# Antibody variants against the lichenan-specific phosphotransferase enzyme IIA component

A lone tyrosine stands out in a helical site on the lichenan-specific phosphotransferase enzyme IIA component from Bacillota. The site also holds a run of acidic residues, a nonpolar patch and several basic side chains. The binder is an antibody Fv, and none of its versions has been made or assayed, so all structures and effects on binding are predictions.

Target sequence: MENAQPEKSQPDLEQIVFNLVLHGGNARAKAYEALDAAEAGDFTQAEKSLEEADEEFYEGHKYQNLLVQGQLEKDTTPSFLVIHAQDQLMTALAEKTLIKREISLYKRVHELEKKVR

Starting design: VH: EVQLVQSGAEVKKPGSSVKVSCKASGGIFIFYDISWVRQAPGQGLEWMGVIDLLDGIADYAQKFQGRVTITADESTSTAYMELSSLRSEDTAVYYCARRRDPGFPNSRTYWGQGTLVTVSS VL: NFMLTQPHSVSESPGKTVTISCTRSSGEFYRTSLQWYQQRPGSAPTTVIYRANERPSGVPDRFSGSIDSSSNSASLTISGLKTEDEADYYCQSADAITNIYVFGGGTKLTVL

In silico complex, binder last:
């Protein structure tokens, strides 16, 4: 068959790995920015930074969904590089979850500090 | 395909306890919350609490603090809500709802079918 | 804490457009947590909008969501109304820090 189909505009595996790492790193960075703001008592900025982290996770997870669908449909074994890239996104999510609890704790501490001054 | 299947309807006496189960299926990785929401007859939706499946920590609405316990069994993918010291005003349909972190592309809430709990003397 | 206020009921004719409001009493909406639910009598709620303006798969594109910062209000807009859209509609949002969720009181939509 000379030309079965034009290739669909899907990211190849290298692009998926790159975007998982990129968005995972960006999401992690935004979550830690939120924690820094909360330590300084700026909970308005903390909330904005958490929303930005949400958006980075959203972008990263689009690539994770493509990877998961590809594995189920193609029955392929992922490389260690792909597994590592996915782990970057998932560990960033776990850190964000923990950071949200830490921010809540800082908010409570700042309120108590106001009462004892 | 995400599915939440809840245990069947229950009739209880005042002062007793009820434990409703919610079995979740679907999904490949689990960073989920399971929330419990109730709806008294003719009333709106009332959030009761949530369990974070990542760390196993539950948080409760103030109104239910001390009366509600939310737990999960990861091996069976089942969450539980137990409400103690039942009163007639606890008569309601109890829903479980599964939510993902808003960073997921499909972070919409999925709802169980509901469990009617009737408290009467 | 904050409250979400919805009108008790709205009505409109088939083919027309309706907007259901959800006003937050204090603080800004945590946009990525904002969802809208449809509940028909005797049924569990279903999600029609999440992340303020995203539609789940299978929800018609005549459903849309938005936030107006000046009024601190979210809106669910349903265009091309059909009789099957008659239901109760709830908004839900969270506190970004505590992750405590709040429901609006619900709006009964009648299609006449």
């Amino acid at each position: 068959m000379e030309n079965a189909q034009p290739e669909k505009s899907q990211p190849d595996l290298e692009q998926i790995v790159f975007n998982l790492v990129l968005h995972g790193g960006n999401a992690r960075a935004k979550a830690y920015e939120a924690l820094d703001a909360a330590e300084a008592g700026d909970f308005t900025q903390a909330e904005k930074s958490l929303e930005e982290a949400d958006e980075e996770f959203y972008e990263g997870h689009k690539y994770q969904n493509l990877l998961v669908q590809g594995q189920l449909e193609k029955d392929t074994t992922p490389s260690f590089l792909v597994i590592h890239a996915q782990d970057q996104l998932m560990t960033a999510l776990a850190e964000k979850t923990l950071i949200k609890r830490e921010i809540s704790l800082y908010k409570r501490v700042h309120e108590l500090e106001k009462k004892v001054r | 395909e995400v599915q939440l299947v809840q245990s069947g309807a229950e009739v209880k006496k005042p002062g007793s306890s009820v434990k409703v189960s919610c079995k979740a299926s679907g999904g490949i990785f689990i960073f989920y919350d399971i929330s419990w929401v109730r709806q008294a007859p003719g009333q709106g939706l009332e959030w009761m609490g949530v369990i974070d499946l990542l760390d196993g920590i539950a948080d409760y609405a103030q109104k239910f603090q001390g009366r509600v316990t939310i737990t999960a069994d990861e091996s069976t993918s089942t969450a539980y809500m137990e409400l103690s010291s039942l009163r007639s005003e606890d008569t309601a349909v109890y829903y479980c709802a599964r939510r993902r972190d808003p960073g997921f592309p499909n972070s919409r809430t999925y709802w169980g079918q509901g469990t009617l709990v009737t408290v009467s003397s | 804490n904050f409250m979400l206020t919805q009108p008790h009921s709205v009505s409109e004719s088939p083919g027309k457009t309706v907007t259901i409001s959800c006003t937050r009493s204090s603080g800004e909406f945590y946009r990525t947590s904002l969802q809208w639910y449809q509940q028909r009598p005797g049924s569990a709620p279903t999600t029609v909008i999440y992340r303020a303006n995203e539609r789940p798969s299978g929800v018609p594109d005549r459903f849309s969501g938005s936030i107006d910062s000046s009024s601190n209000s979210a809106s669910l807009t349903i265009s091309g109304l059909k009789t099957e859209d008659e239901a109760d509609y709830y908004c839900q949002s969270a506190d970004a820090i505590t992750n405590i969720y709040v429901f609006g009181g619900g709006t009964k939509l009648t299609v006449l």

Numbering is sequential along each chain and follows no antibody scheme. Binder residues are labelled heavy or light. At the start, the third heavy loop meets target Tyr58, the second reaches target Arg101, and the light loops face the acidic run from target Glu47 to Glu55. Each candidate is made from the incumbent, the best design so far, and compared with it.

## Candidate 1

The mutations are heavy aspartate 101 to leucine and light threonine 32 to asparagine. The aspartate pairs with target Lys96 and touches Leu93, but lies near the like charge of target Asp54, to which the threonine hydrogen-bonds.

The candidate ranks worse, and the starting design stays. No reliable bound structure emerges, so contacts cannot explain the loss.

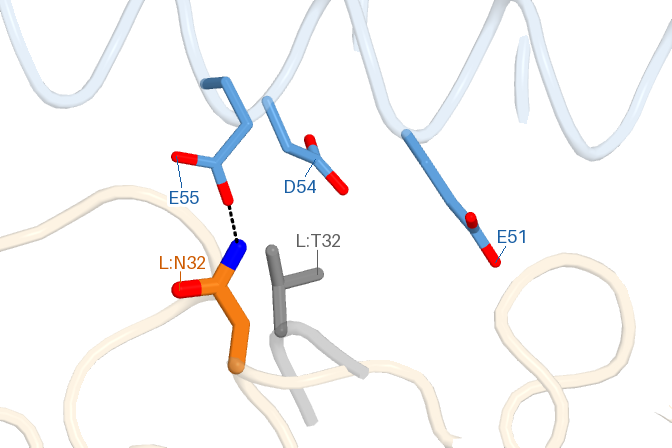
Light threonine 32 to asparagine, with the old side chain gray, the new one orange, and target Glu51, Asp54 and Glu55 blue. Only one of the repeated predictions is pictured each time, with dashes for its possible hydrogen bonds; the description keeps to bonds found in a majority of the models.

## Candidate 2

Heavy aspartate 52 to arginine comes with light glutamate 54 to valine. The aspartate only grazes target Thr97 and Arg101, and the glutamate brushes target Tyr58.

The predicted effect is negative, and both are dropped. The binding geometry is uncertain, though an arginine near target Arg101 could be repelled.

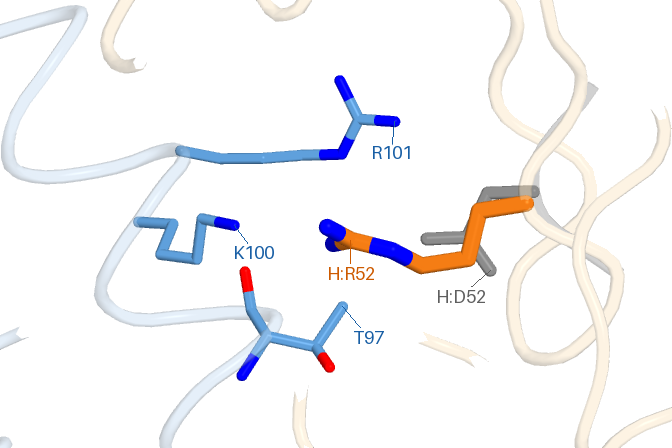
Heavy aspartate 52 to arginine, overlaid on the incumbent's pose near target Thr97, Lys100 and Arg101.

## Candidate 3

This candidate changes heavy glycine 103 to leucine and light isoleucine 97 to methionine. The glycine's backbone hydrogen-bonds to that of target Tyr58, while the isoleucine rests against target Glu47, Ile103 and Ser104.

It comes out behind in the prediction, with no dependable placement. One possibility is that such a close backbone approach leaves little room for a side chain.

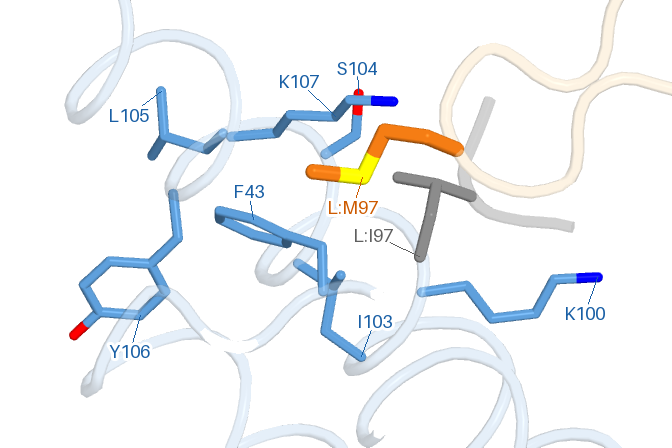
Light isoleucine 97 to methionine, overlaid on the incumbent's pose near target Ile103, Ser104 and Lys107.

## Candidate 4

Heavy aspartate 55 to glutamate lengthens a salt-bridge partner of target Arg101. Light threonine 32 to tyrosine replaces the small residue bonded to target Asp54.

The result is a predicted loss, and the incumbent stands. The complex is unresolved, but the ring may be too bulky so near the helix.

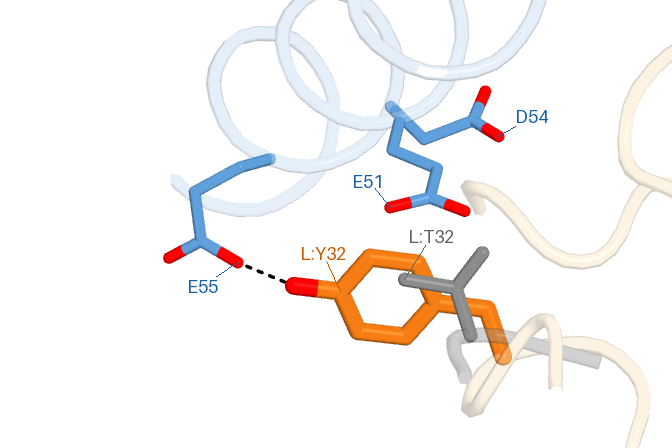
Light threonine 32 to tyrosine beside target Glu51, Asp54 and Glu55.

## Candidate 5

Heavy leucine 54 to glutamine is paired with light threonine 32 to lysine. The leucine lies on target Ala94 and Thr97, and the threonine on target Asp54.

This pair ranks worse and yields no trustworthy structure. Glutamine may suit the largely nonpolar patch poorly, and lysine may be too long despite its complementary charge.

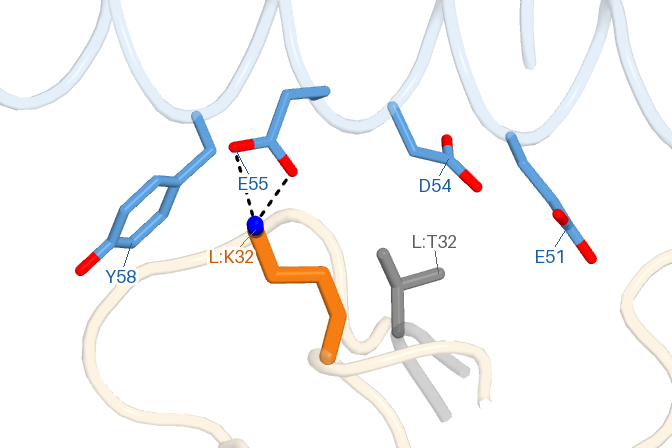
Light threonine 32 to lysine among target Glu51, Asp54, Glu55 and Tyr58.

## Candidate 6

Light threonine 32 to lysine, opposite target Asp54, now accompanies heavy proline 105 to phenylalanine. The proline sits against target His61.

The modelled interface deteriorates, leaving no clear binding mode. The lysine is common to this loss and the previous one, which makes it a suspect without clearing its partners.

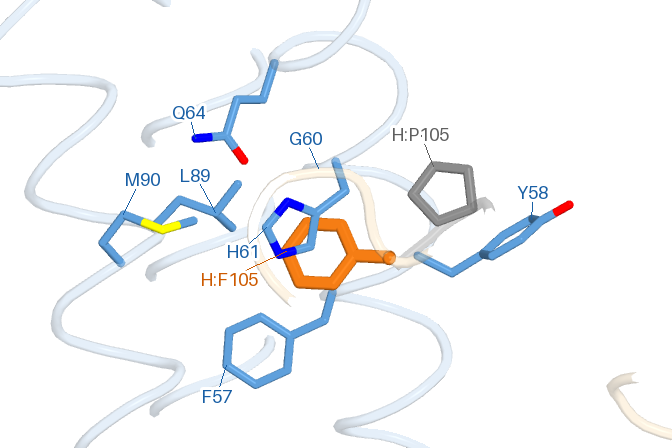
Heavy proline 105 to phenylalanine, overlaid on the incumbent's pose near target Phe57, Tyr58 and His61.

## Candidate 7

The mutations are heavy phenylalanine 104 to arginine and light glutamate 54 to aspartate. The ring contacts target His61 and Leu93, whereas the glutamate hardly reaches target Tyr58.

The candidate falls behind in the prediction. Its contacts cannot be read with confidence, but placing a charge against target Leu93 is a plausible cost.

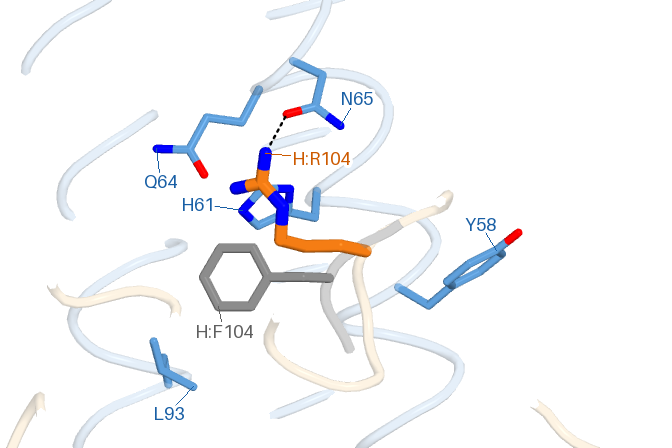
Heavy phenylalanine 104 to arginine near target Tyr58, His61 and Leu93.

## Candidate 8

Heavy glycine 103 to glutamine alters the backbone partner of target Tyr58. Light arginine 51 to isoleucine replaces a residue that leans on that same tyrosine and forms a salt bridge with target Glu55.

The predicted effect is negative, and the placement is doubtful. Crowding at the glycine site and removal of the charge pair could each contribute.

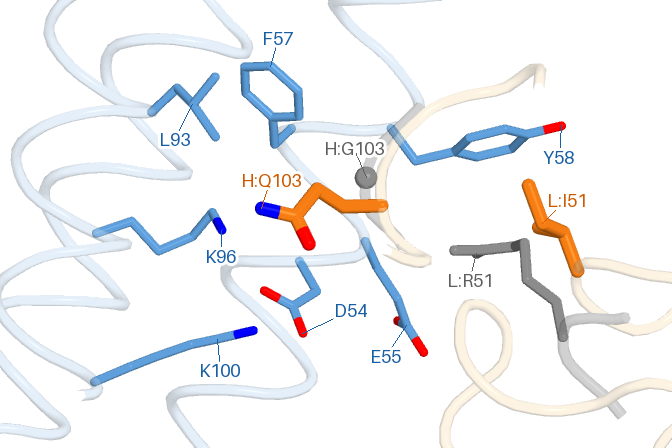
Heavy glycine 103 to glutamine and light arginine 51 to isoleucine, with target Asp54, Glu55, Phe57 and Tyr58.

## Candidate 9

This candidate takes heavy aspartate 59 to tyrosine and light arginine 51 to alanine. The old residues form salt bridges with target Arg101 and Glu55, respectively.

It ranks worse, so the starting design remains the incumbent. No firm structure is available, but neither replacement is charged, which suggests that lost ion pairing matters.

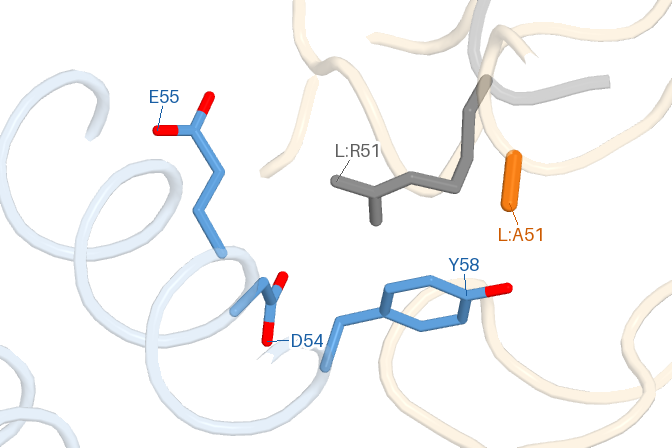
Light arginine 51 to alanine beside target Asp54, Glu55 and Tyr58.

## Candidate 10

Light serine 33 to tyrosine joins light alanine 96 to leucine. The serine has no lasting contact with the target, and the alanine touches target Glu47.

The modelled interface improves, and both mutations are carried forward. Light Tyr33 hydrogen-bonds to target Lys100. Light Leu96 lies across target Glu47, Leu50 and Glu51, with a backbone hydrogen bond to Glu47. The longer side chains probably span gaps that the small ones leave open.

Their neighbours adjust too. Light Tyr30 leaves target Asp54 for Glu47 and Lys48, while target Glu51 loses its salt bridge with light Arg31 and gains a hydrogen bond from light Thr32.

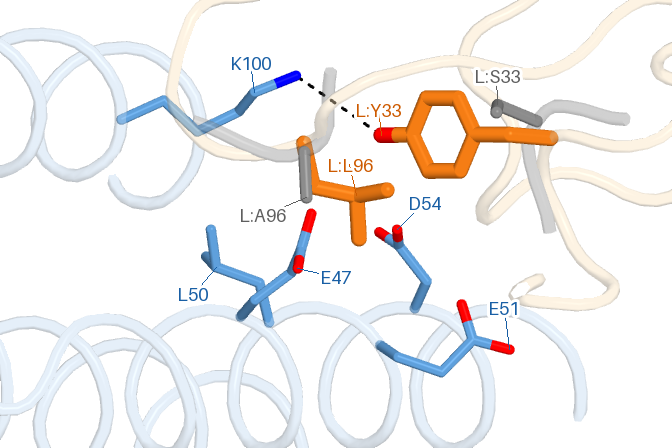
Light alanine 96 to leucine and serine 33 to tyrosine, with target Glu47, Leu50, Glu51, Asp54 and Lys100.

## Candidate 11

The mutations are light arginine 51 to serine and light isoleucine 97 to valine. The arginine engages target Glu55 and Tyr58, and the isoleucine now touches target Ala46, Glu47, Ile103 and Lys107.

A large predicted loss follows, and neither is kept. The bound arrangement is unclear. Removing the arginine's salt bridge is again a likely cost, perhaps compounded by valine's shorter reach.

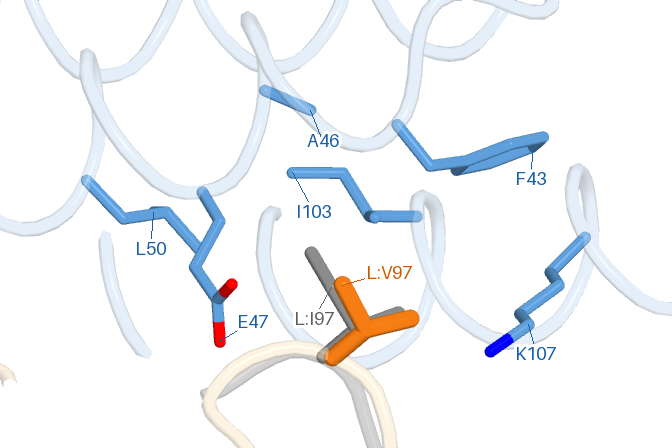
Light isoleucine 97 to valine, overlaid on the incumbent's pose near target Ala46, Glu47, Ile103 and Lys107.

## Candidate 12

Heavy leucine 54 to phenylalanine comes with heavy proline 105 to leucine. In the incumbent, the leucine meets target Thr97 and the proline meets target His61.

The candidate comes out ahead in the prediction and becomes the incumbent. Heavy Phe54 covers target Ala94 as well as Thr97. Heavy Leu105 spreads over target Tyr58, His61, Lys62 and Asn65, adding a backbone hydrogen bond to His61. Broader packing probably explains the gain, although the two mutations cannot be credited separately.

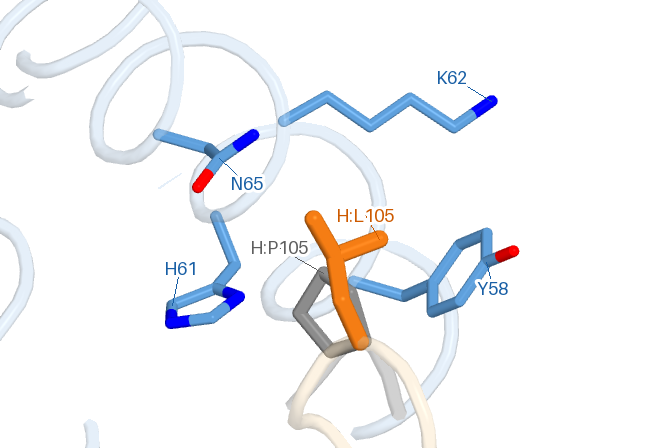
Heavy proline 105 to leucine with target Tyr58, His61, Lys62 and Asn65.

## Candidate 13

Heavy aspartate 55 to tyrosine replaces a charge partner of target Arg101. Heavy phenylalanine 104 to leucine replaces the ring lying against target Phe57, His61 and Leu93.

The pair ranks worse and is set aside. Heavy Tyr55 touches target Thr97 and hydrogen-bonds to the backbone of target Ala94, but the salt bridge is gone, and heavy Leu104 no longer reaches target Leu93. Light Leu96 also loses its backbone bond to target Glu47, while light Ile97 picks up target Ser104. The new contacts apparently fail to repay the lost ones.

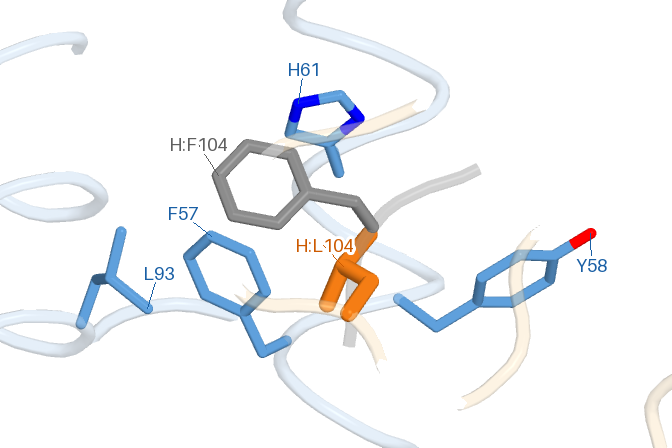
Heavy phenylalanine 104 to leucine among target Phe57, Tyr58, His61 and Leu93.

## Candidate 14

Heavy aspartate 101 to leucine and light threonine 32 to asparagine, the pair from candidate 1, are applied to the current incumbent. Here the aspartate pairs with target Lys96, and the threonine hydrogen-bonds to target Glu51 and touches Glu55.

The predicted gain is large, and both mutations are kept. Light Asn32 preserves the bonding to target Glu51, adds a hydrogen bond to Glu55 and rests on Asp54. Heavy Leu101 makes no persistent contact. Elsewhere, heavy Phe54 gains target Leu93 and heavy Asp55 gains target Thr97, while light Tyr33 loses a hydrogen bond to target Asp54.

An amide can donate hydrogen bonds to neighbouring carboxylates, and removing an acid near the acidic run may ease repulsion. Since the same pair ranks worse on the starting design, its benefit seems to depend on the intervening mutations, perhaps through the rearranged contacts of the first light loop.

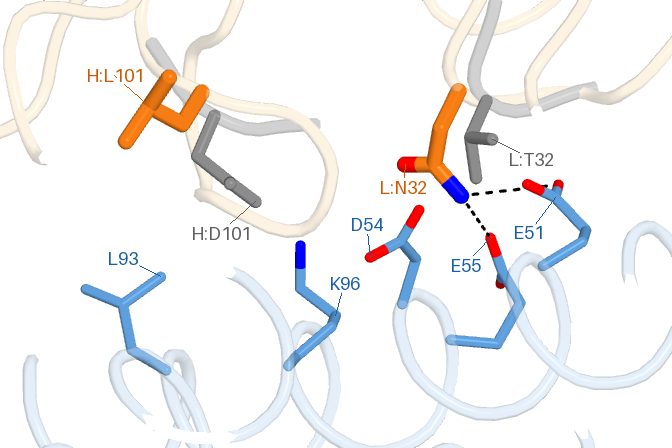
Light threonine 32 to asparagine and heavy aspartate 101 to leucine, with target Glu51, Asp54, Glu55, Leu93 and Lys96.

## Candidate 15

Light arginine 51 to isoleucine is combined with light leucine 96 to tryptophan. The arginine still holds target Glu55 and Tyr58, and the leucine touches target Glu47 and makes a backbone hydrogen bond to it.

The modelled interface deteriorates sharply, so the incumbent stays. With no credible complex to inspect, the missing salt bridge and the bulk of tryptophan are both possible causes.

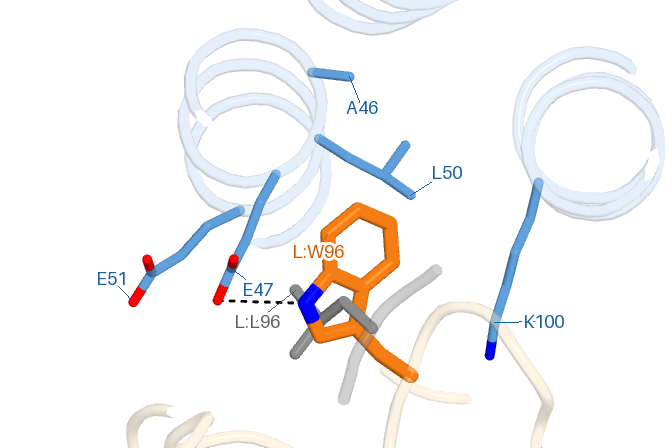
Light leucine 96 to tryptophan near target Glu47, Leu50 and Glu51.

## Candidate 16

This candidate changes heavy phenylalanine 31 to methionine and light tyrosine 33 to glutamine. The phenylalanine sits on target Met90 and Leu93, and the tyrosine hydrogen-bonds to target Lys100.

It comes out behind in the prediction. Heavy Met31 has no stable hold on the target, and light Gln33 only skims target Asp54, though light Asn99 takes up a bond to target Lys100. The flexible replacements probably fill these spaces less well than the rings.

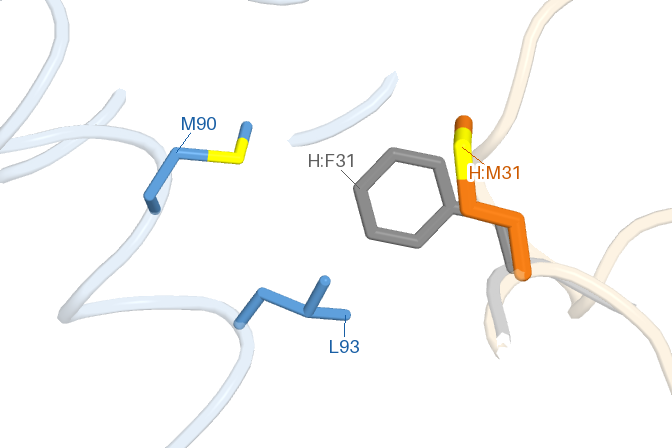
Heavy phenylalanine 31 to methionine beside target Met90 and Leu93.

## The best design and what the target favors

Candidate 14 is the best overall, ranking far better than the start with a confidently predicted interface. It carries the new residues heavy Phe54, Leu101 and Leu105 and light Asn32, Tyr33 and Leu96.

Final design: VH: EVQLVQSGAEVKKPGSSVKVSCKASGGIFIFYDISWVRQAPGQGLEWMGVIDLFDGIADYAQKFQGRVTITADESTSTAYMELSSLRSEDTAVYYCARRRLPGFLNSRTYWGQGTLVTVSS VL: NFMLTQPHSVSESPGKTVTISCTRSSGEFYRNYLQWYQQRPGSAPTTVIYRANERPSGVPDRFSGSIDSSSNSASLTISGLKTEDEADYYCQSADLITNIYVFGGGTKLTVL

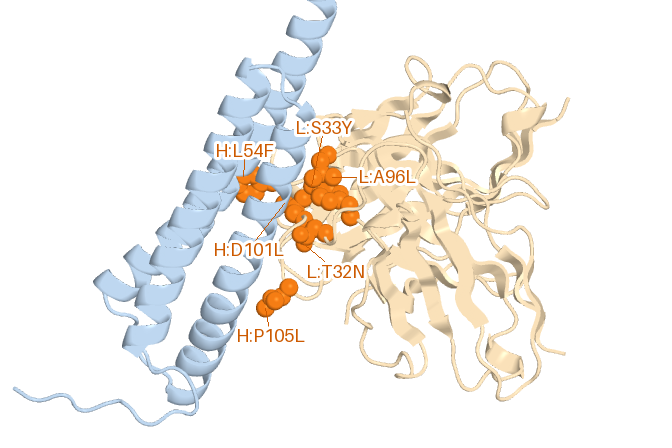
The whole final complex, with the target pale blue, the binder pale orange and the side chains that differ from the start as orange spheres.

Because the mutations come in pairs, preferences at single positions are inferences. The predictions favor aromatic rings at heavy 31, 54 and 104 around target Leu93, and leucine at heavy 105 against target His61. They also favor keeping glycine at heavy 103 beside target Tyr58 and aspartates at heavy 55 and 59 opposite target Arg101.

Along the acidic run, they favor arginine at light 51 for target Glu55, with leucine at light 96 and isoleucine at light 97 over target Glu47. Tyrosine at light 33 reaches target Lys100. Asparagine at light 32 with leucine at heavy 101 is favored only in the design that already has the other retained mutations.

The predictions weigh against removing light Arg51, giving heavy 103 a large side chain, putting lysine or tyrosine at light 32, and trading the interface rings for flexible or charged side chains.